Engineering an antibody Fv against an ABM domain-containing protein

The target is an ABM domain-containing protein from the Terrabacteria group, or possibly one domain of it, with this sequence: MHARLVRFGLPPGSRPVFEALAADLRPLIEARPGCCGVTFFGDDADGQWGMFVLWASQEDANGAAAVMRPRLDAHLRGHLQAPPDTRLFDVIEAT

Its binding site consists mainly of a helical stretch and the loop that follows. The starting binder is this antibody Fv: VH: QVQLVQSGAEVKKPGSSVKVSCKASGYTFTDYYINWVRQAPGQGLEWMGRVFPENGDTDYAEKFKKRVTITADKSTSTAYMELSSLRSEDTAVYYCAREESGMGYFDYWGQGTLVTVSS VL: EIVLTQSPDFQSVTPKEKVTITCSANSAVSRIYWYQQKPDQSPKLWVHGTSNLASGVPSRFSGSGSGTDFTLTINSLEAEDAATYYCHHASSGTSTFGGGTKVEIK

Co-folded model of the target and the binder:
Amino acid sequence: MHARLVRFGLPPGSRPVFEALAADLRPLIEARPGCCGVTFFGDDADGQWGMFVLWASQEDANGAAAVMRPRLDAHLRGHLQAPPDTRLFDVIEAT
Amino acid sequence: QVQLVQSGAEVKKPGSSVKVSCKASGYTFTDYYINWVRQAPGQGLEWMGRVFPENGDTDYAEKFKKRVTITADKSTSTAYMELSSLRSEDTAVYYCAREESGMGYFDYWGQGTLVTVSS
Amino acid sequence: EIVLTQSPDFQSVTPKEKVTITCSANSAVSRIYWYQQKPDQSPKLWVHGTSNLASGVPSRFSGSGSGTDFTLTINSLEAEDAATYYCHHASSGTSTFGGGTKVEIK
């Protein structure tokens, strides 16, 4: 199982931009093969926003990234201060 | 280093088509949009459209939507802009330019391709 | 549809003097980008994110603004700064340039 973490900064007052992004992307992500969950998060005061998605496999995560990138771009284009921080992690089980 | 190298100047007759190439190097071609911008002699910059090479998705300016086709070939790291039904007012320098996904600005530009439309 | 209006179209400025170029949008935009273009050359990214200087851009340049009104400033004009400057806005599926401001040395 793998986790995709996406983080980005938005200008002050961007909560509506992020909420529109989340509303658009959630059903698309949840419909992808291998999706095990998605969580959208943010800190209005800090202007930091993001999401993480759990994937059954790295292949599922990579296949989804190619499809989701244009959708992410459509919402964020013209708003970003710096490129999104995007990382893929192995999920570690605590025992 | 990042480079965008365009095909050479072209002279075309009214009513014909032109296809300009833009070969990218020095970066992962499929991670960045390629935009096309033209500049008529003595005039400003005019955005025509863009392509996302990974999947071929395009956006076109409304003015050019019926006459422009923008494509990318992943195997050769080359983007193309084809403009049909050429008119004298299409005489311009045509640029390709790279855009990091989500950023909106064009960080590297090709050298430009002069297209002259005359009878 | 966003329309960007640059002002002035042209200015001739004495060396070492301050240059101010404005870019006004017909409705609010989050960020503006700026490009410098010299004769017979490709445009170069100059400022992104409204105020972030591109690599290699001298610190005498600054970008500012918000909402509908944005500014590119050259605090002390140098000879190599003579060029045309364009503002640019991008949104979902579109890009728009201002008409350009030509700056020359008086």
């Amino acid at each position: 199982m793998h986790a995709r973490l996406v983080r980005f900064g938005l200008p002050p007052g961007s909560r509506p931009v992020f909420e529109a992004l989340a509303a658009d992307l959630r059903p698309l992500i949840e419909a992808r093969p291998g999706c095990c969950g998605v969580t959208f998060f943010g800190d209005d005061a800090d202007g930091q926003w993001g999401m993480f998605v759990l994937w059954a496999s790295q292949e599922d995560a990579n296949g989804a990234a190619a499809v989701m990138r244009p959708r992410l771009d459509a919402h964020l284009r013209g708003h970003l201060q710096a490129p999104p921080d995007t990382r893929l992690f192995d999920v570690i089980e605590a025992t | 280093q990042v480079q965008l190298v365009q095909s050479g100047a072209e002279v075309k007759k009214p009513g014909s088509s032109v296809k300009v190439s833009c070969k990218a190097s020095g970066y992962t071609f499929t991670d960045y949009y390629i935009n096309w911008v033209r500049q008529a002699p003595g005039q400003g910059l005019e955005w025509m459209g863009r392509v996302f090479p990974e999947n071929g998705d395009t956006d076109y300016a409304e003015k050019f939507k019926k006459r422009v086709t923008i494509t990318a070939d992943k195997s050769t790291s080359t983007a193309y802009m084809e403009l049909s039904s050429l008119r004298s007012e299409d005489t311009a320098v045509y640029y390709c330019a790279r855009e990091e996904s989500g950023m909106g600005y064009f960080d590297y530009w090709g050298q430009g391709t002069l297209v002259t439309v005359s009878s | 549809e966003i329309v960007l209006t640059q002002s002035p179209d042209f200015q001739s400025v004495t060396p070492k003097e301050k240059v101010t170029i404005t870019c006004s949008a017909n409705s609010a935009v989050s960020r503006i980008y700026w490009y410098q273009q010299k004769p017979d050359q490709s445009p170069k990214l100059w400022v992104h994110g409204t105020s972030n200087l591109a690599s290699g851009v001298p610190s005498r340049f600054s970008g500012s603004g918000s909402g509908t009104d944005f500014t590119l400033t050259i605090n002390s004009l140098e000879a190599e700064d003579a060029a045309t400057y364009y503002c640019h806005h991008a949104s979902s599926g579109t890009s728009t340039f201002g008409g350009g401001t030509k700056v020359e040395i008086k």

Heavy-chain residues are marked HC and light-chain residues LC, numbered sequentially along each chain; unmarked residues belong to the target. Structures and binding effects alike are predicted from computer-generated interfaces, not measured. Each candidate is made from, and compared with, the best design so far, called the parent sequence.

The first candidate, HC N55->W, replaces a residue that grazes P70. By the model's reckoning, it is a far weaker binder than the parent sequence. No reliable pose emerges, perhaps because tryptophan is too bulky to sit beside the helix.

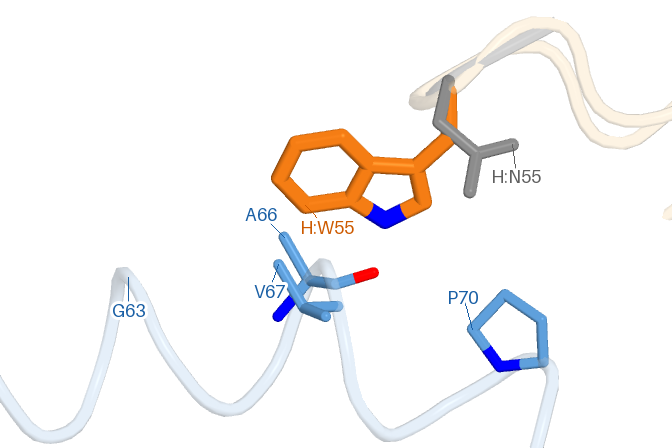
HC N55->W is overlaid on the earlier pose near A66 and P70, with the old side chain gray, the new one orange and target residues blue. These views use one predicted model apiece and draw its polar contacts as dashes; the text goes by what most predictions agree on, which may be fewer bonds.

The next candidate combines LC R31->G, LC H48->T and LC S91->D. The arginine hydrogen-bonds to the backbone of H79 and L80, the histidine brushes Q81, and the serine's backbone bonds to R77. The model expects binding to fall. The complex cannot be placed with confidence, though glycine plausibly leaves the target loop unsupported.

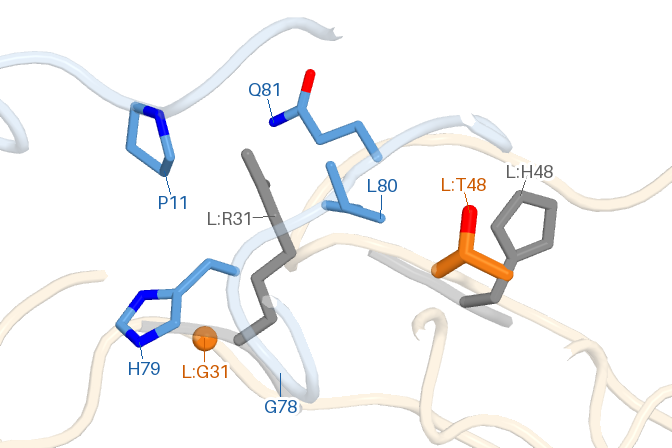
LC R31->G and LC H48->T are shown with H79, L80 and Q81.

HC D31->Q, HC E99->K and HC S101->E alter, respectively, a salt bridge to R69, a salt bridge to R77 and packing against R69. The predicted result is that binding deteriorates sharply. The geometry is uncertain, but lysine could repel R77.

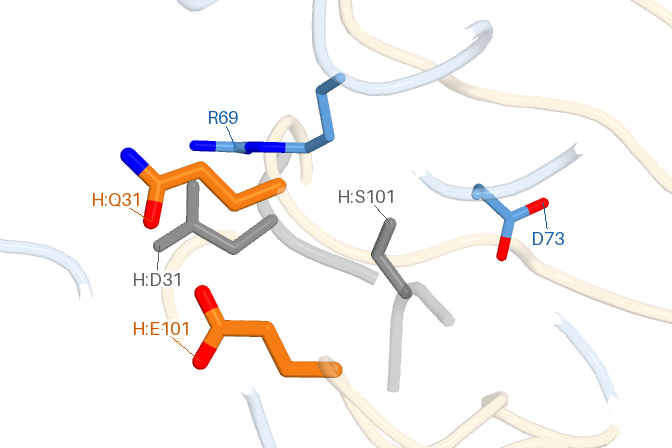
HC S101->E and HC D31->Q are overlaid on the earlier pose near R69 and D73.

Another candidate makes HC S101->F, LC S92->T and LC S95->R, replacing serines that rest on R69, skim A74 and hydrogen-bond to R77, respectively. Its modelled hold on the target is much weaker than that of the parent sequence. With no dependable structure, repulsion between the new arginine and R77 is only a possibility.

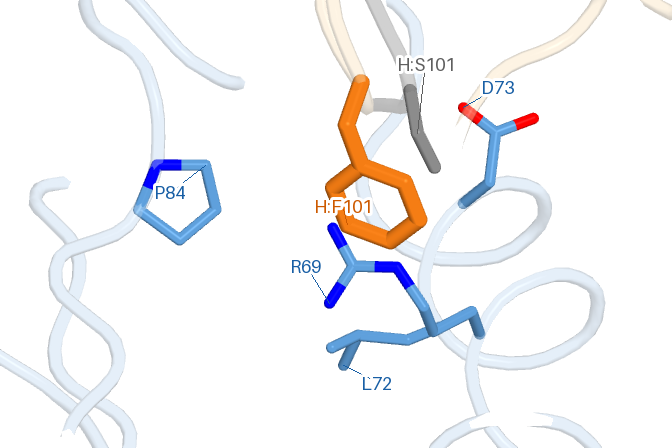
HC S101->F is shown among R69, L72, D73 and P84.

HC R50->D, HC E54->F and LC S95->E change residues that pair with D73, lie against A66 and hydrogen-bond to R77, respectively. Benchmarked against the parent sequence, this candidate ranks lower for predicted binding. Its pose is unresolved, but aspartate facing D73 would turn attraction into repulsion.

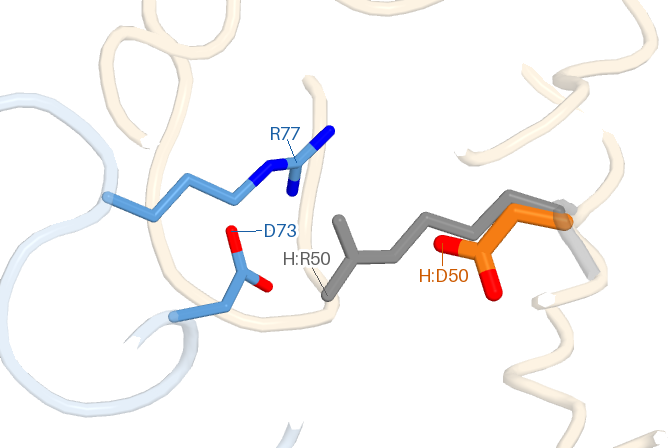
HC R50->D is overlaid on the earlier pose beside D73 and R77.

LC R31->L replaces the arginine that bonds to the target loop's backbone and lies along H79, L80 and Q81. By the model's reckoning, this is a stronger binder, and it becomes the parent sequence. Leucine packs against G78, H79 and L80, suggesting that a nonpolar cover suits this patch better than a flexible charge that is costly to remove from water.

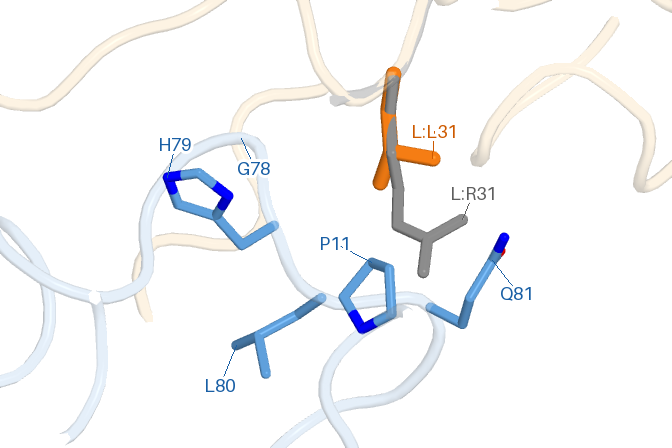
LC R31->L is shown with G78, H79, L80 and Q81.

HC E99->Y, LC L31->G and LC N52->G affect the R77 salt bridge, the new leucine packing and a hydrogen bond to Q81. The model expects binding to fall steeply. It finds no trustworthy pose, so the loss cannot be traced to one contact.

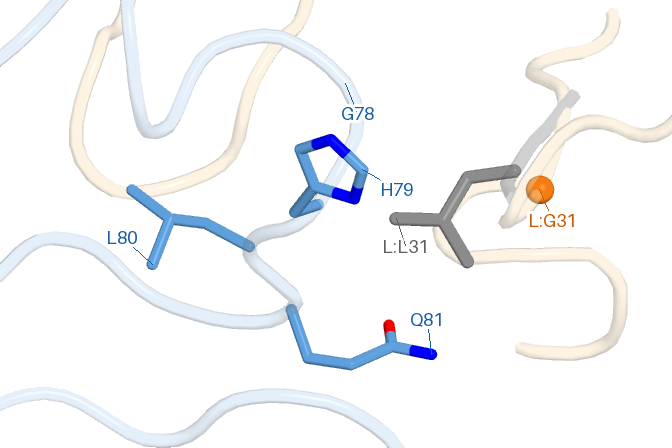
LC L31->G is overlaid on the earlier pose near G78, H79 and L80.

HC E100->Y and LC H48->Q replace a residue resting on P83 and a framework residue grazing Q81. The prediction is that binding holds roughly steady, so the parent sequence stays. Tyrosine still meets P83, while glutamine makes no lasting contact, and both positions appear tolerant.

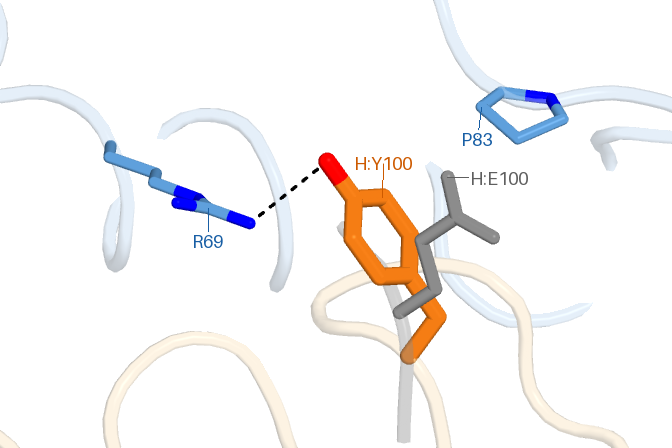
HC E100->Y is shown with R69 and P83.

HC E54->D, LC L31->I and LC S91->G involve packing at A66, packing along the target loop and a backbone bond to R77. Modelled binding is about as strong as in the parent sequence, which is retained. Aspartate only brushes R69, but isoleucine covers the loop and reaches P11, and glycine keeps the R77 bond, which needs no side chain. These preserved contacts may explain the tie.

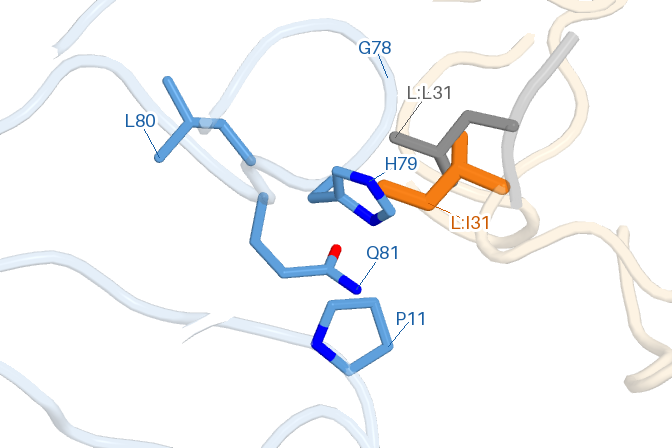
LC L31->I is shown with P11, G78, H79 and L80.

HC G102->L and LC N52->K replace a glycine lightly touching D73, L76, R77 and G78 and an asparagine bonded to Q81. Against the parent sequence, the pair ranks higher for predicted binding, and both are carried forward. Leucine packs against L72, D73 and P84, lysine bonds to the Q81 backbone, and HC R50 regains its salt bridge to D73, although HC D31 loses its own to R69. Filling nonpolar space may help, but the two replacements cannot be separated.

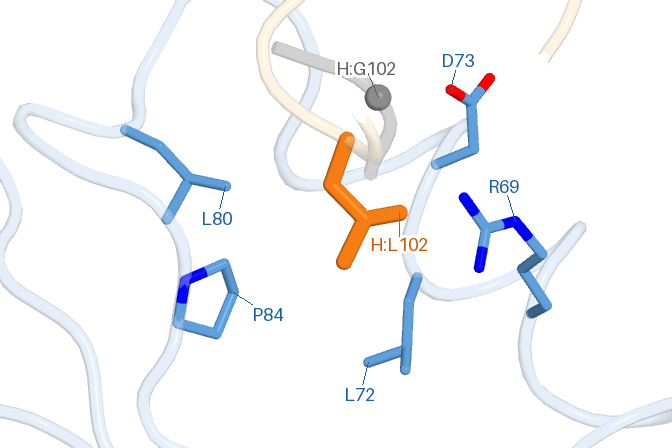
HC G102->L is shown among L72, D73 and P84.

HC R50->N, HC F52->L and LC Y33->H change the partner of D73, a ring lying on R69 and a slight contact with G78. By the model's reckoning, this is a far weaker binder. Asparagine merely grazes R77 and the other two lose steady contact, so the missing salt bridge and ring packing are likely causes.

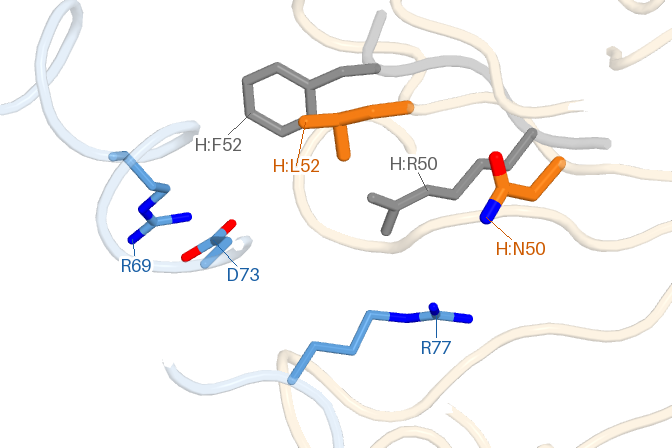
HC R50->N and HC F52->L are shown with R69, D73 and R77.

LC L31->T replaces the leucine, which now lies against P11, G78 and H79. The model expects binding to fall. Threonine scarcely reaches the loop and is probably too small and polar to cover it as leucine or isoleucine does.

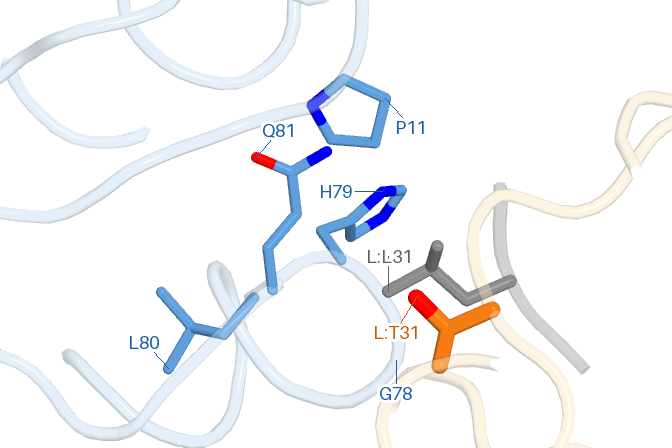
LC L31->T is shown with P11, G78, H79 and L80.

HC Y33->F and HC F52->I alter rings that rest on D73 and R69, respectively. The predicted result is that binding deteriorates. Phenylalanine only skims D73, and isoleucine has no stable contact. A new salt bridge from HC E54 to R69 apparently fails to compensate.

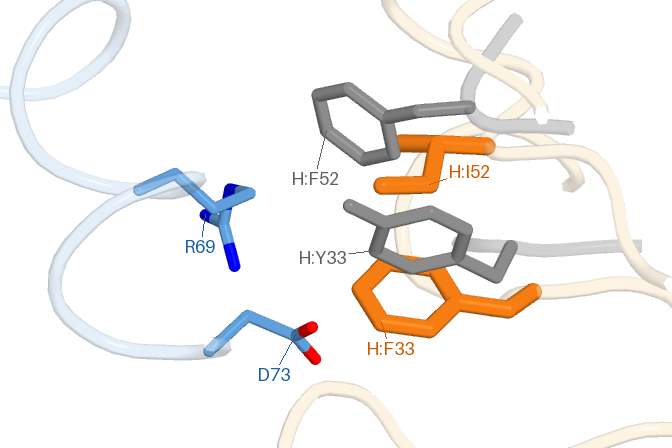
HC Y33->F and HC F52->I are shown beside R69 and D73.

HC N55->D, LC S30->G and LC S95->F replace a residue grazing P70 and serines hydrogen-bonded to H79 and R77. Computed binding is weaker than in the parent sequence. Both hydrogen bonds disappear, and while phenylalanine packs against R77, HC E99 loses its salt bridge there. R77 seems to prefer polar partners.

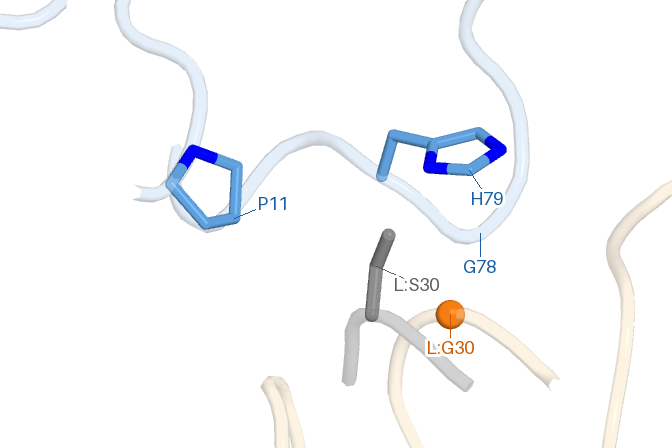
LC S30->G is shown with P11, G78 and H79.

In the candidate with HC S101->W, HC L102->A and LC T94->I, the outgoing serine hydrogen-bonds to R69, the leucine meets L72, D73 and P84, and the threonine's backbone bonds to R77. It ranks higher for predicted binding and becomes the parent sequence. Tryptophan spans R69, L72 and P84, alanine touches L76 and P84 while its backbone bonds to D73, and isoleucine keeps the R77 bond. The HC D31 salt bridge to R69 returns. Plausibly, alanine makes room for the broad ring to take over leucine's surface.

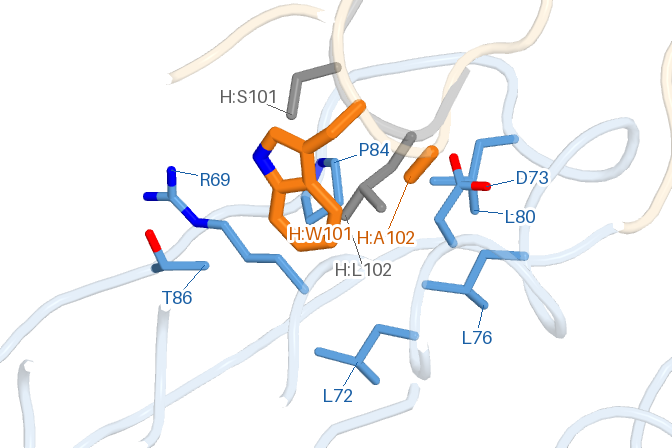
HC L102->A and HC S101->W are shown among R69, L72, D73, L76 and P84.

HC F52->L, HC A102->G and HC F106->V shrink a ring on R69 and P70, the alanine on L76 and P84, and a ring brushing R77. By the model's reckoning, this is a weaker binder. Leucine retains only P70, glycine only the D73 bond, and valine nothing steady, which points to lost packing.

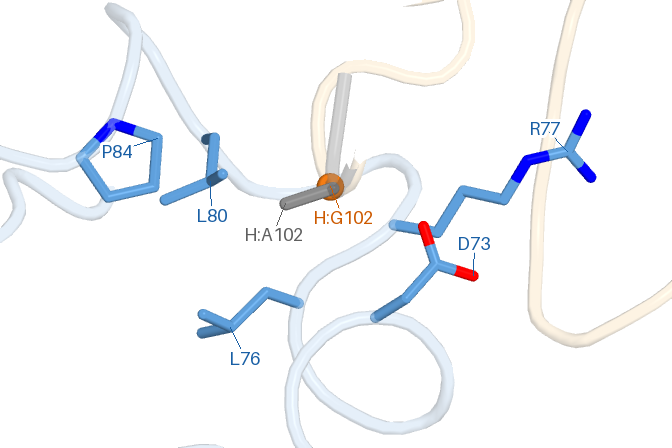
HC A102->G is shown with D73, L76 and P84.

HC R50->E, HC E54->Q and HC E99->Y replace the partners of D73, A66 and R77, respectively. The model expects binding to fall sharply. Glutamate forms a salt bridge to R77 and tyrosine hydrogen-bonds to it, but D73 loses its salt bridge, glutamine only grazes A66 and R69, and LC I94 and LC S95 release R77. The placement of charges seems to matter as well as their presence.

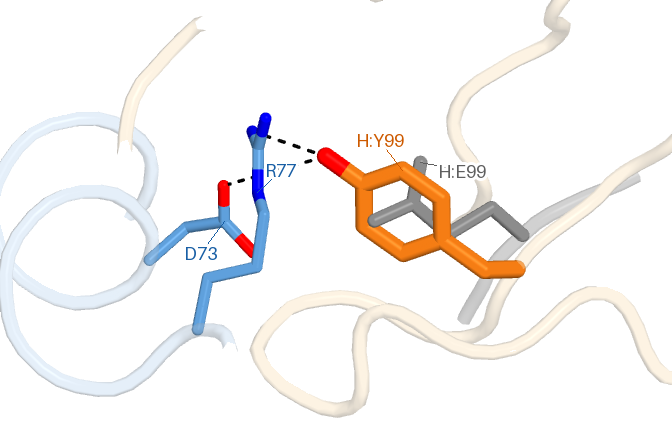
HC E99->Y is shown beside D73 and R77.

HC W101->I and HC A102->G replace the pair covering R69, L72, L76 and P84. Modelled binding is weaker than in the parent sequence. Isoleucine meets R69 and D73, and glycine keeps its backbone bond, but their packing against L72, L76 and P84 is gone, which probably explains the decline.

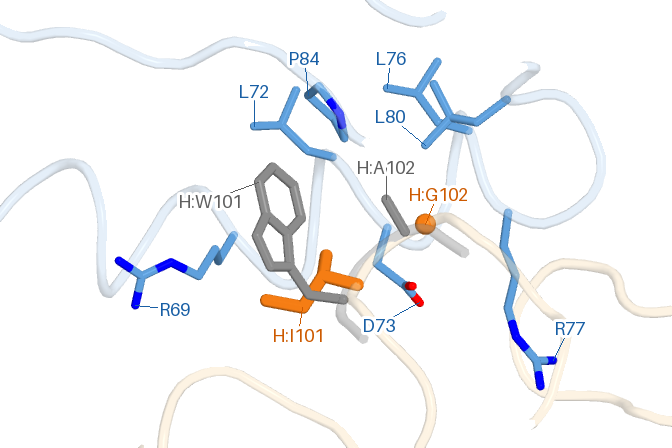
HC A102->G and HC W101->I are shown among R69, L72, L76 and P84.

The best design carries HC S101->W, HC G102->A, LC R31->L, LC N52->K and LC T94->I, and is predicted to bind far better than the start, with a confidently modelled interface. Its sequence is: VH: QVQLVQSGAEVKKPGSSVKVSCKASGYTFTDYYINWVRQAPGQGLEWMGRVFPENGDTDYAEKFKKRVTITADKSTSTAYMELSSLRSEDTAVYYCAREEWAMGYFDYWGQGTLVTVSS VL: EIVLTQSPDFQSVTPKEKVTITCSANSAVSLIYWYQQKPDQSPKLWVHGTSKLASGVPSRFSGSGSGTDFTLTINSLEAEDAATYYCHHASSGISTFGGGTKVEIK

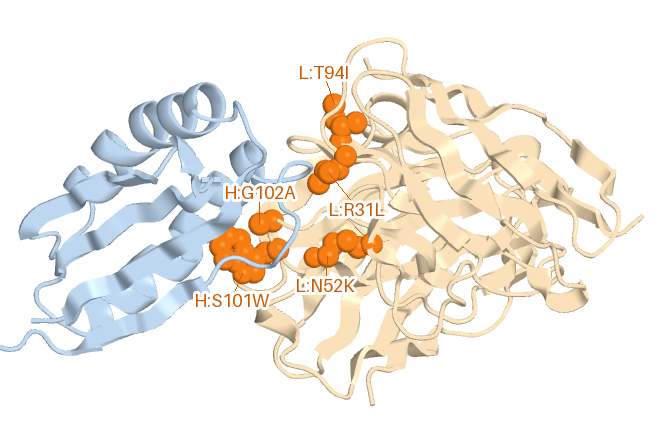
The final complex has the target in pale blue and the binder in pale orange, with side chains that differ from the start as orange spheres.

Against this target, the predictions favor a precise polar arrangement around D73 and R77: arginine at HC 50 for D73, with glutamate at HC 99 and serine at LC 95 for R77. Along the helix, they favor keeping the aromatic HC Y33 and HC F52, with HC D31 paired to R69. The nonpolar patch of L72, L76 and P84 is best served by tryptophan at HC 101 beside alanine at HC 102. The loop from G78 to L80 suits leucine, or probably isoleucine, at LC 31, next to the hydrogen-bonding LC S30.

The predictions disfavor reversed charges around D73 and R77, tryptophan at HC 55, aliphatic residues at HC 52, and trimming packing side chains to glycine. Only HC 55 and LC 31 are tested by single replacements, so the other preferences are inferred from combinations.